The binder covers a mostly helical surface of an anti-sigma factor antagonist from Enterobacterales, where nonpolar side chains lie among serines and basic residues.

Target sequence: MNFETQSVGNVLVVSPLSRRLDASLSMQFKEEIQAMIVQGSNRILLDFSQVDFIDSSCLGALVSLLKTLQGKGQLAICSLNSNIQGMFKLTRMDKIFTIGVDQQTTLQQMSQQ

Starting binder sequence: SSEAEDLKERIERIVEILKRSGDADTRIVVPFAEHILDEFADDNDDDDEDEPILRILRIVLSLVDFYLQIVERERNQ

Predicted structure:
Amino acid sequence: MNFETQSVGNVLVVSPLSRRLDASLSMQFKEEIQAMIVQGSNRILLDFSQVDFIDSSCLGALVSLLKTLQGKGQLAICSLNSNIQGMFKLTRMDKIFTIGVDQQTTLQQMSQQ
Amino acid sequence: SSEAEDLKERIERIVEILKRSGDADTRIVVPFAEHILDEFADDNDDDDEDEPILRILRIVLSLVDFYLQIVERERNQ
Repeated sequence: MNFETQSVGNVLVVSPLSRRLDASLSMQFKEEIQAMIVQGSNRILLDFSQVDFIDSSCLGALVSLLKTLQGKGQLAICSLNSNIQGMFKLTRMDKIFTIGVDQQTTLQQMSQQ
Repeated sequence: SSEAEDLKERIERIVEILKRSGDADTRIVVPFAEHILDEFADDNDDDDEDEPILRILRIVLSLVDFYLQIVERERNQ
């Protein structure tokens, strides 16, 4: 799966490059981020600026990542378009995840933790 | 834990009802709830007693229960 990574301080910023995260890509995305966590990255920001569409499998993958990090770190998400924001609200995942409007704002929120 | 297992069982029962209803509003919620049940299928009580895990399960239960109330209200009319 194609994504970009960038370290900003102690946060690993991961930006998926696919416009759609279907079941296959969501599983691969989850596995690749889980490997980063095992290798020691425990403060992760997911930048969805290039993602146009997700489904329920993507939401499940995000919960799996949060469960993997439980008690060890921080997972935040930013740059959701309005349709994806609706998916988060529909599933009440907006109550579980730290969600910021853009990368800079969310990195600032994470640094205050 | 009895709380985490109770939450999972209640979610599972509601999901089965929602699947049989065929209501279009549940098309995202049902597969999402099924993914959550799969993630928490482990019987390890120590991991399931962590407050963040219980919080996720309580939120998912509240979500599927909300749709159950909608489906049951439509049936009663």

The binder's second and third helices make the contacts. All structures and binding effects here are computed predictions, not experimental measurements. Each mutant is compared with the parent sequence, the best design up to that point.

## Positions 40 and 50

Binder F40 rests against target K67, and loop residue D50 grazes target Q70. Is the F40D/D50Q mutant predicted to bind less well than the parent sequence?

Yes, far less well, with no reliable bound structure. Aspartate could pair with lysine, but may poorly replace a ring lying along its nonpolar stem. D50Q could also contribute.

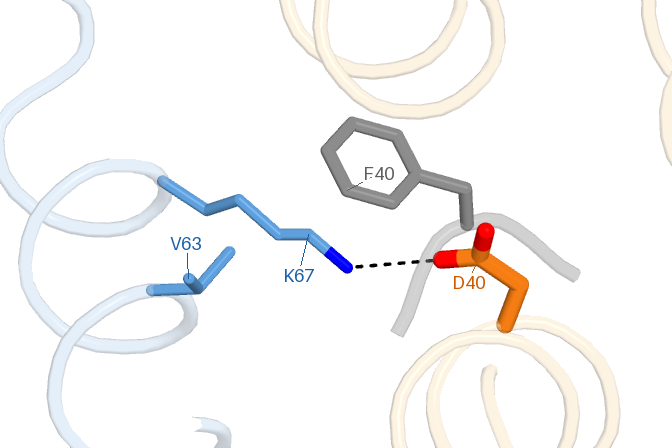
F40D near target V63 and K67, with the old side chain gray, the new one orange and target residues blue. The close-ups each come from a single predicted structure, whose polar contacts are dashed; the description keeps to bonds found in a majority of the models.

## Position 39

Binder E39 hydrogen-bonds to target S64 and makes a backbone hydrogen bond with target K67. Does E39K improve or worsen predicted binding?

It worsens it greatly, leaving the binder's placement uncertain. Reversing the charge probably brings repulsion from target K67 and sacrifices the serine bond.

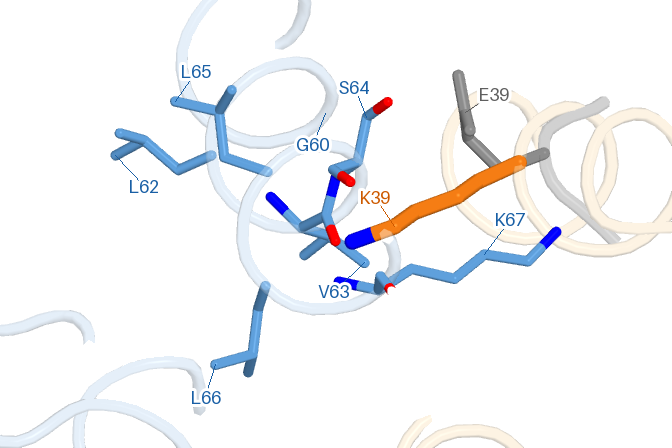
E39K, overlaid on the parent's pose, near target G60, V63, S64 and K67.

## Positions 63 and 66

Binder L63 sits against target T91 and R92, while binder F66 only brushes that arginine. Should L63V with F66V help, hurt or be neutral?

The pair is predicted to hurt. Binder V63 keeps leucine's partners, but V66 makes no lasting contact and binder I28 leaves target L90. The smaller side chains may fill this edge less well.

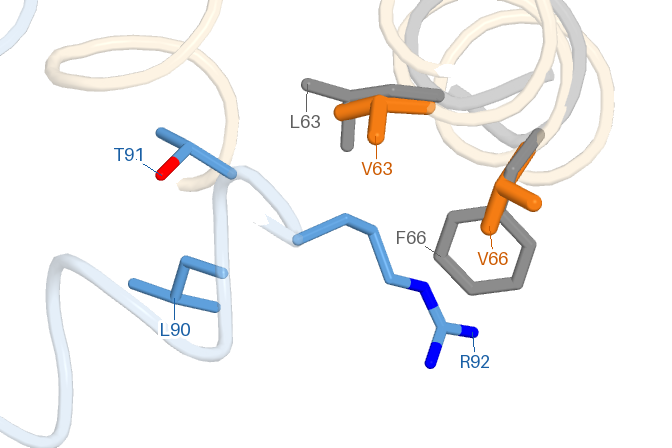
L63V and F66V beside target L90, T91 and R92.

## Position 40

Does F40Y, which adds a hydroxyl to the binder ring lying against target K67, make the binder stickier in the model?

No, much less sticky, and no dependable pose emerges. As with aspartate, a polar group here may be hard to accommodate.

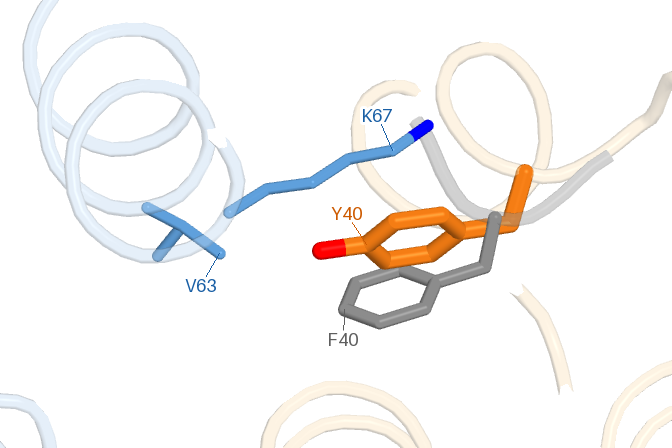
F40Y beside target V63 and K67.

## Positions 56 and 63

Binder I56 touches target V63 and I96, and binder L63 meets target T91 and R92. Is I56W with L63S likely to strengthen binding?

No, it is predicted to weaken it sharply. Tryptophan additionally reaches target L66 and M93, and serine hydrogen-bonds to target L90's backbone, but binder R55 loses its bond to target K95's backbone. The new contacts perhaps cannot offset this and the missing leucine.

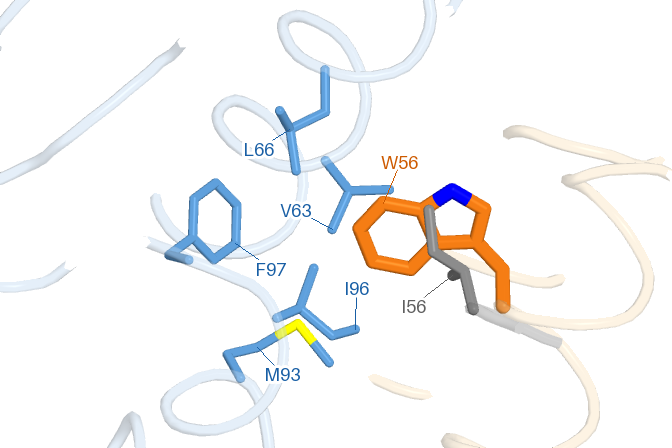
I56W among target V63, L66, M93 and I96.

## Positions 32 and 56

Binder F32 nestles among target L59, T91 and M93, and binder I56 against target V63 and I96. Is the F32V/I56F mutant expected to bind less well than its parent?

Yes, far less well, with no trustworthy complex. Valine may leave a cavity, phenylalanine may crowd its site, or both.

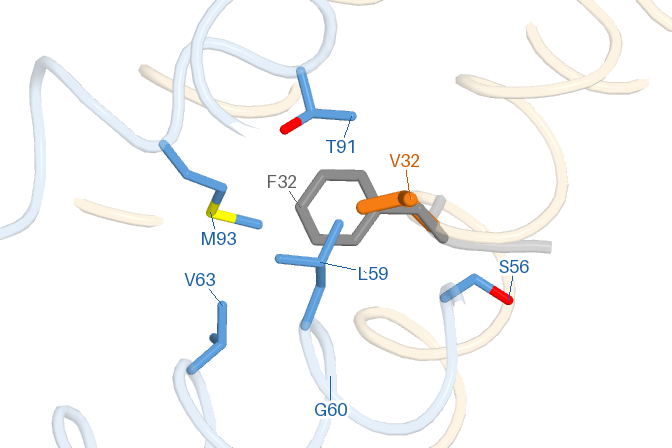
F32V near target L59, V63, T91 and M93.

## Positions 35 and 63

Binder H35 lies on target S56 and S57, and binder L63 on target T91 and R92. Does H35W with L63W improve or worsen modelled binding?

It worsens it severely, and the binder finds no convincing position. Either tryptophan could be too bulky.

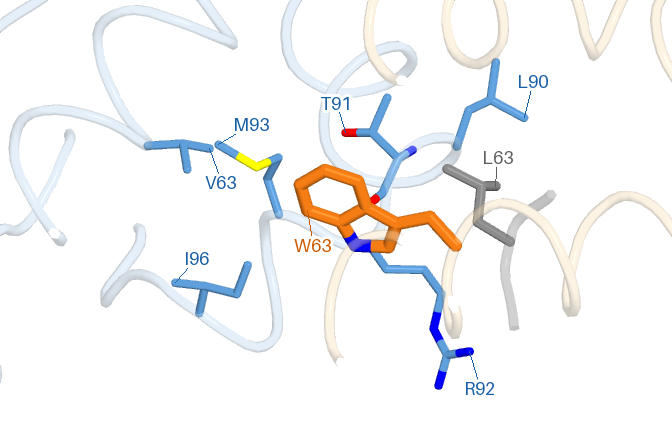
L63W near target L90, T91, R92 and M93.

## Positions 50 and 63

Binder D50 skims target Q70, while binder L63 contacts target T91 and R92. Would D50S with L63H help, hurt or change nothing?

Predicted binding suffers badly. Serine makes no stable contact; histidine keeps leucine's partners and hydrogen-bonds to target L90's backbone. Position 63 may favor leucine's nonpolar shape over a hydrogen bond, though it is never changed alone.

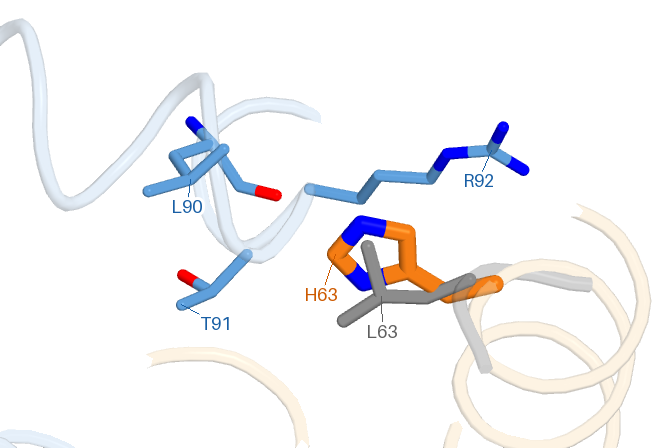
L63H beside target L90, T91 and R92.

## Position 52

Binder P52, in the third helix, has no consistent target contact. Does P52L make the modelled binder stickier?

Yes, stickier, and this mutant becomes the parent sequence. Leucine reaches target L66, and binder R55 settles against target I96, although binder I56 loses target V63. The gain plausibly comes from covering more nonpolar surface.

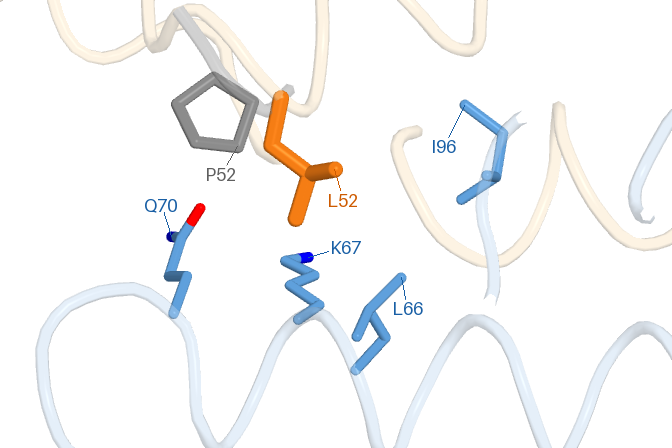
P52L near target L66, K67, Q70 and I96.

## Position 62

Binder S62 hydrogen-bonds to target R92. Is S62G likely to strengthen binding?

No, it is predicted to be neutral, so the parent stays. Glycine hardly touches the arginine, suggesting that the bond adds little, perhaps because water can replace it.

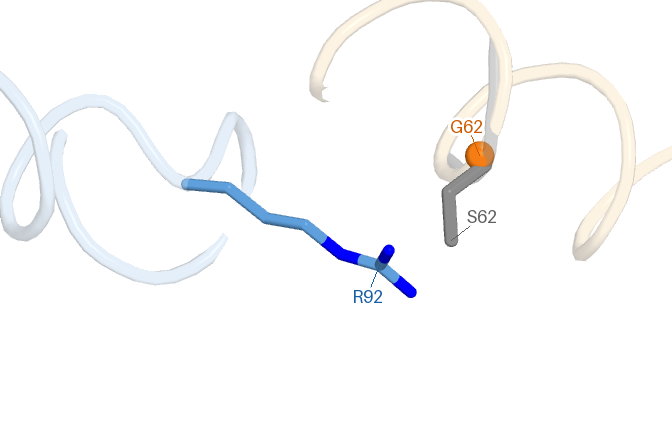
S62G beside target R92.

## Positions 29 and 56

Binder V29 grazes target L90, and binder I56 rests on target I96. Is the V29L/I56T mutant predicted to bind less well than the parent sequence?

Yes, much less well, with no credible pose. Threonine puts a hydroxyl in nonpolar surroundings, a possible cause, but the larger leucine could also interfere.

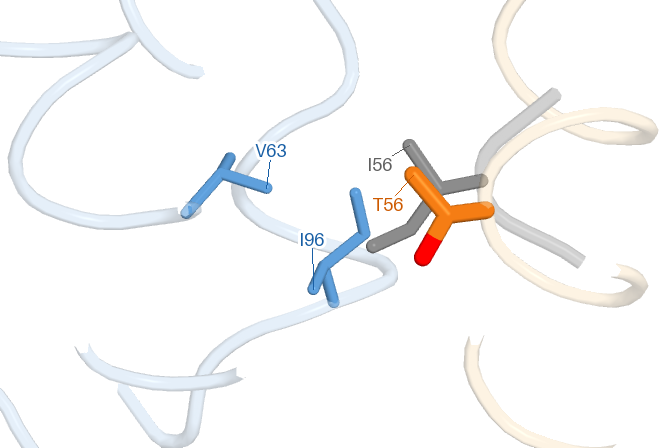
I56T near target V63 and I96.

## Position 55

Binder R55 hydrogen-bonds to target K95's backbone and leans on target I96. Does R55F improve or worsen computed binding?

It worsens it. Phenylalanine keeps the isoleucine contact but cannot donate the hydrogen bond, and binder L52 slips off target L66. Both losses probably matter.

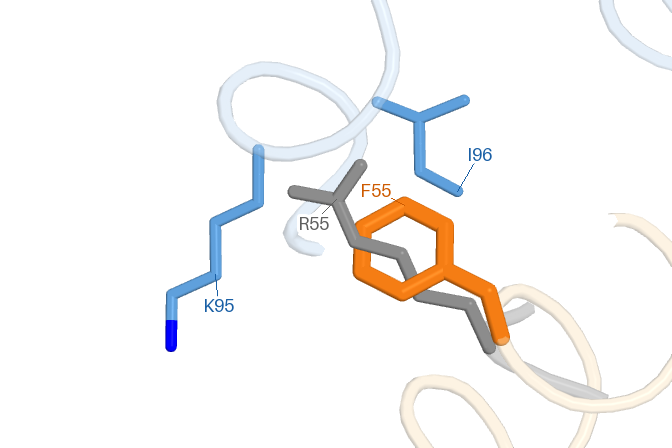
R55F beside target K95 and I96.

## Positions 35 and 59

Binder H35 contacts target S56 and S57, and binder I59 contacts target R92 and I96. Should H35L with I59Q help, hurt or be neutral?

The prediction is neutral, and neither is kept. Leucine retains only target S56, while glutamine keeps isoleucine's partners and adds target K95. Both sites may be tolerant, or the effects may cancel.

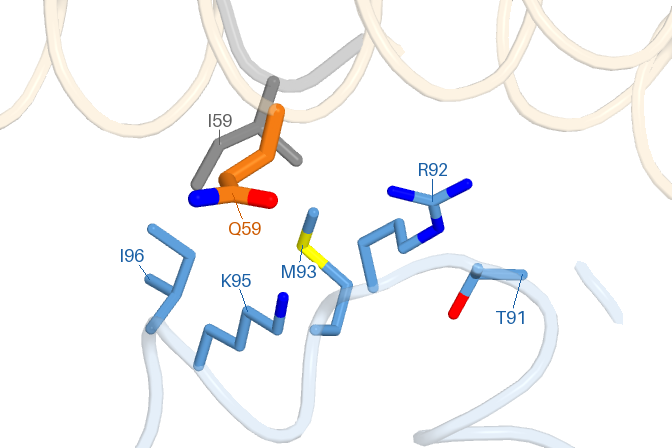
I59Q near target R92, K95 and I96.

## Position 36

Binder I36 presses on target V63. Does I36V make the binder stickier?

No, it is predicted to be about equally sticky, and isoleucine stays. The shorter side chain loses the contact, but binder F32 now touches target V63, possibly compensating. Binder E39 switches its salt bridge from target K67 to K30.

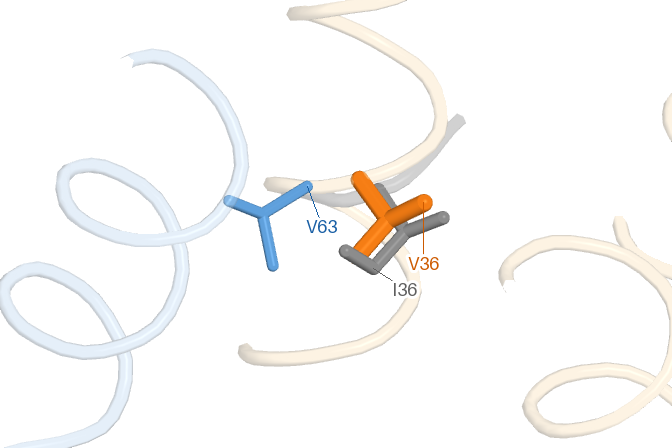
I36V beside target V63.

## Positions 31 and 35

Binder P31 brushes target S56, and binder H35 lies against target S56 and S57. Is P31S with H35N likely to strengthen binding?

Yes, predicted binding improves, and both enter the parent sequence. The new residues touch the target only lightly, but binder D25 and V29 now meet target L90, and binder E39 trades target K67 for K30. Removing a helical proline or trimming histidine may let the helix settle better; their effects cannot be separated.

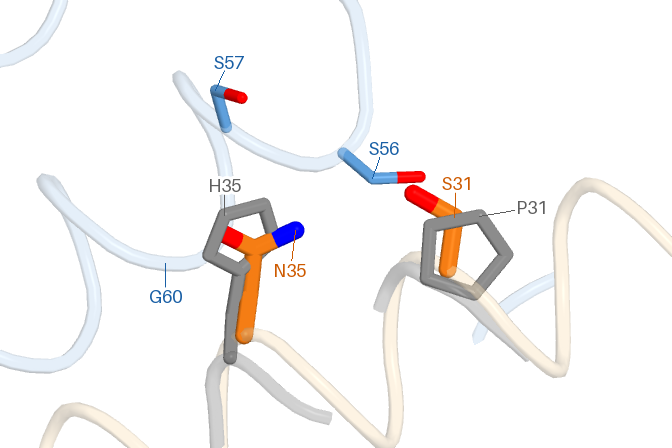
H35N and P31S near target S56, S57 and G60.

## Position 59

Binder I59 touches target R92 and I96. Is the I59V mutant expected to bind less well than its parent?

No, about as well, and the parent is retained. Valine keeps only the arginine contact, so reaching target I96 from here seems dispensable.

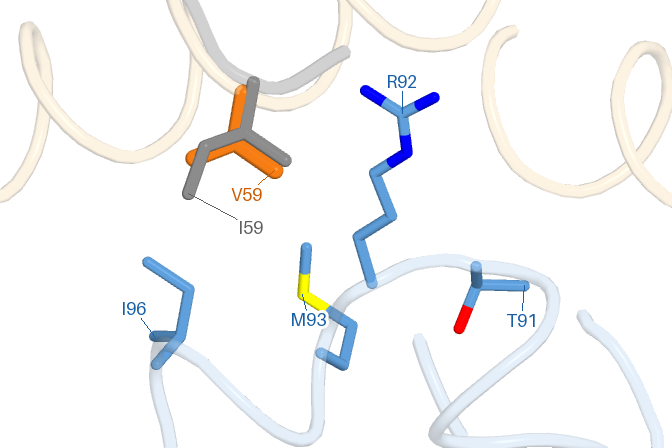
I59V near target R92 and I96.

## What the target wants

The best design carries P31S, H35N and P52L, and is predicted to bind far better than the start, with a confidently modelled interface.

Final binder sequence: SSEAEDLKERIERIVEILKRSGDADTRIVVSFAENILDEFADDNDDDDEDELILRILRIVLSLVDFYLQIVERERNQ

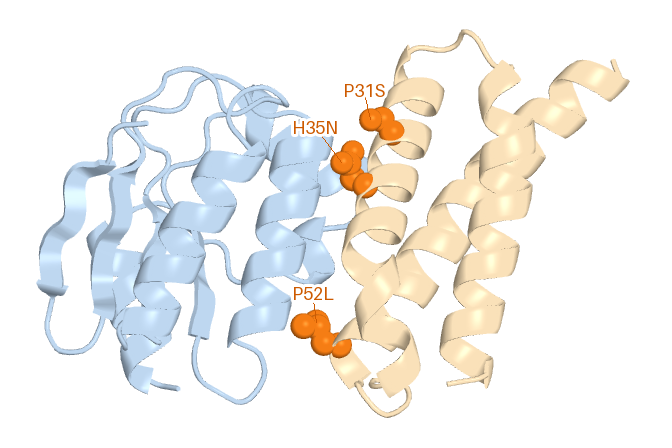
The final complex, with target pale blue, binder pale orange and side chains that differ from the start as orange spheres.

The predictions favor a nonpolar center: binder F32 against target L59, T91 and M93, binder I56 on target I96, and binder L63 beside target T91 and R92, though evidence for these comes from paired substitutions. Binder I28 and V29 cover target L90. Single substitutions support leucine at binder position 52, reaching target L66, and phenylalanine at 40, against target V63 and K67.

Among polar contacts, the predictions favor acidic binder E39 near target S64 and K30, and binder R55 bonding to target K95's backbone. Serine at binder position 31 and asparagine at 35 do well together, while 36, 59 and 62 tolerate smaller side chains. The models argue against positive charge at binder position 39, polar groups at 40, losing the hydrogen bond from 55 and, less certainly, altering size or polarity at 32, 56 and 63.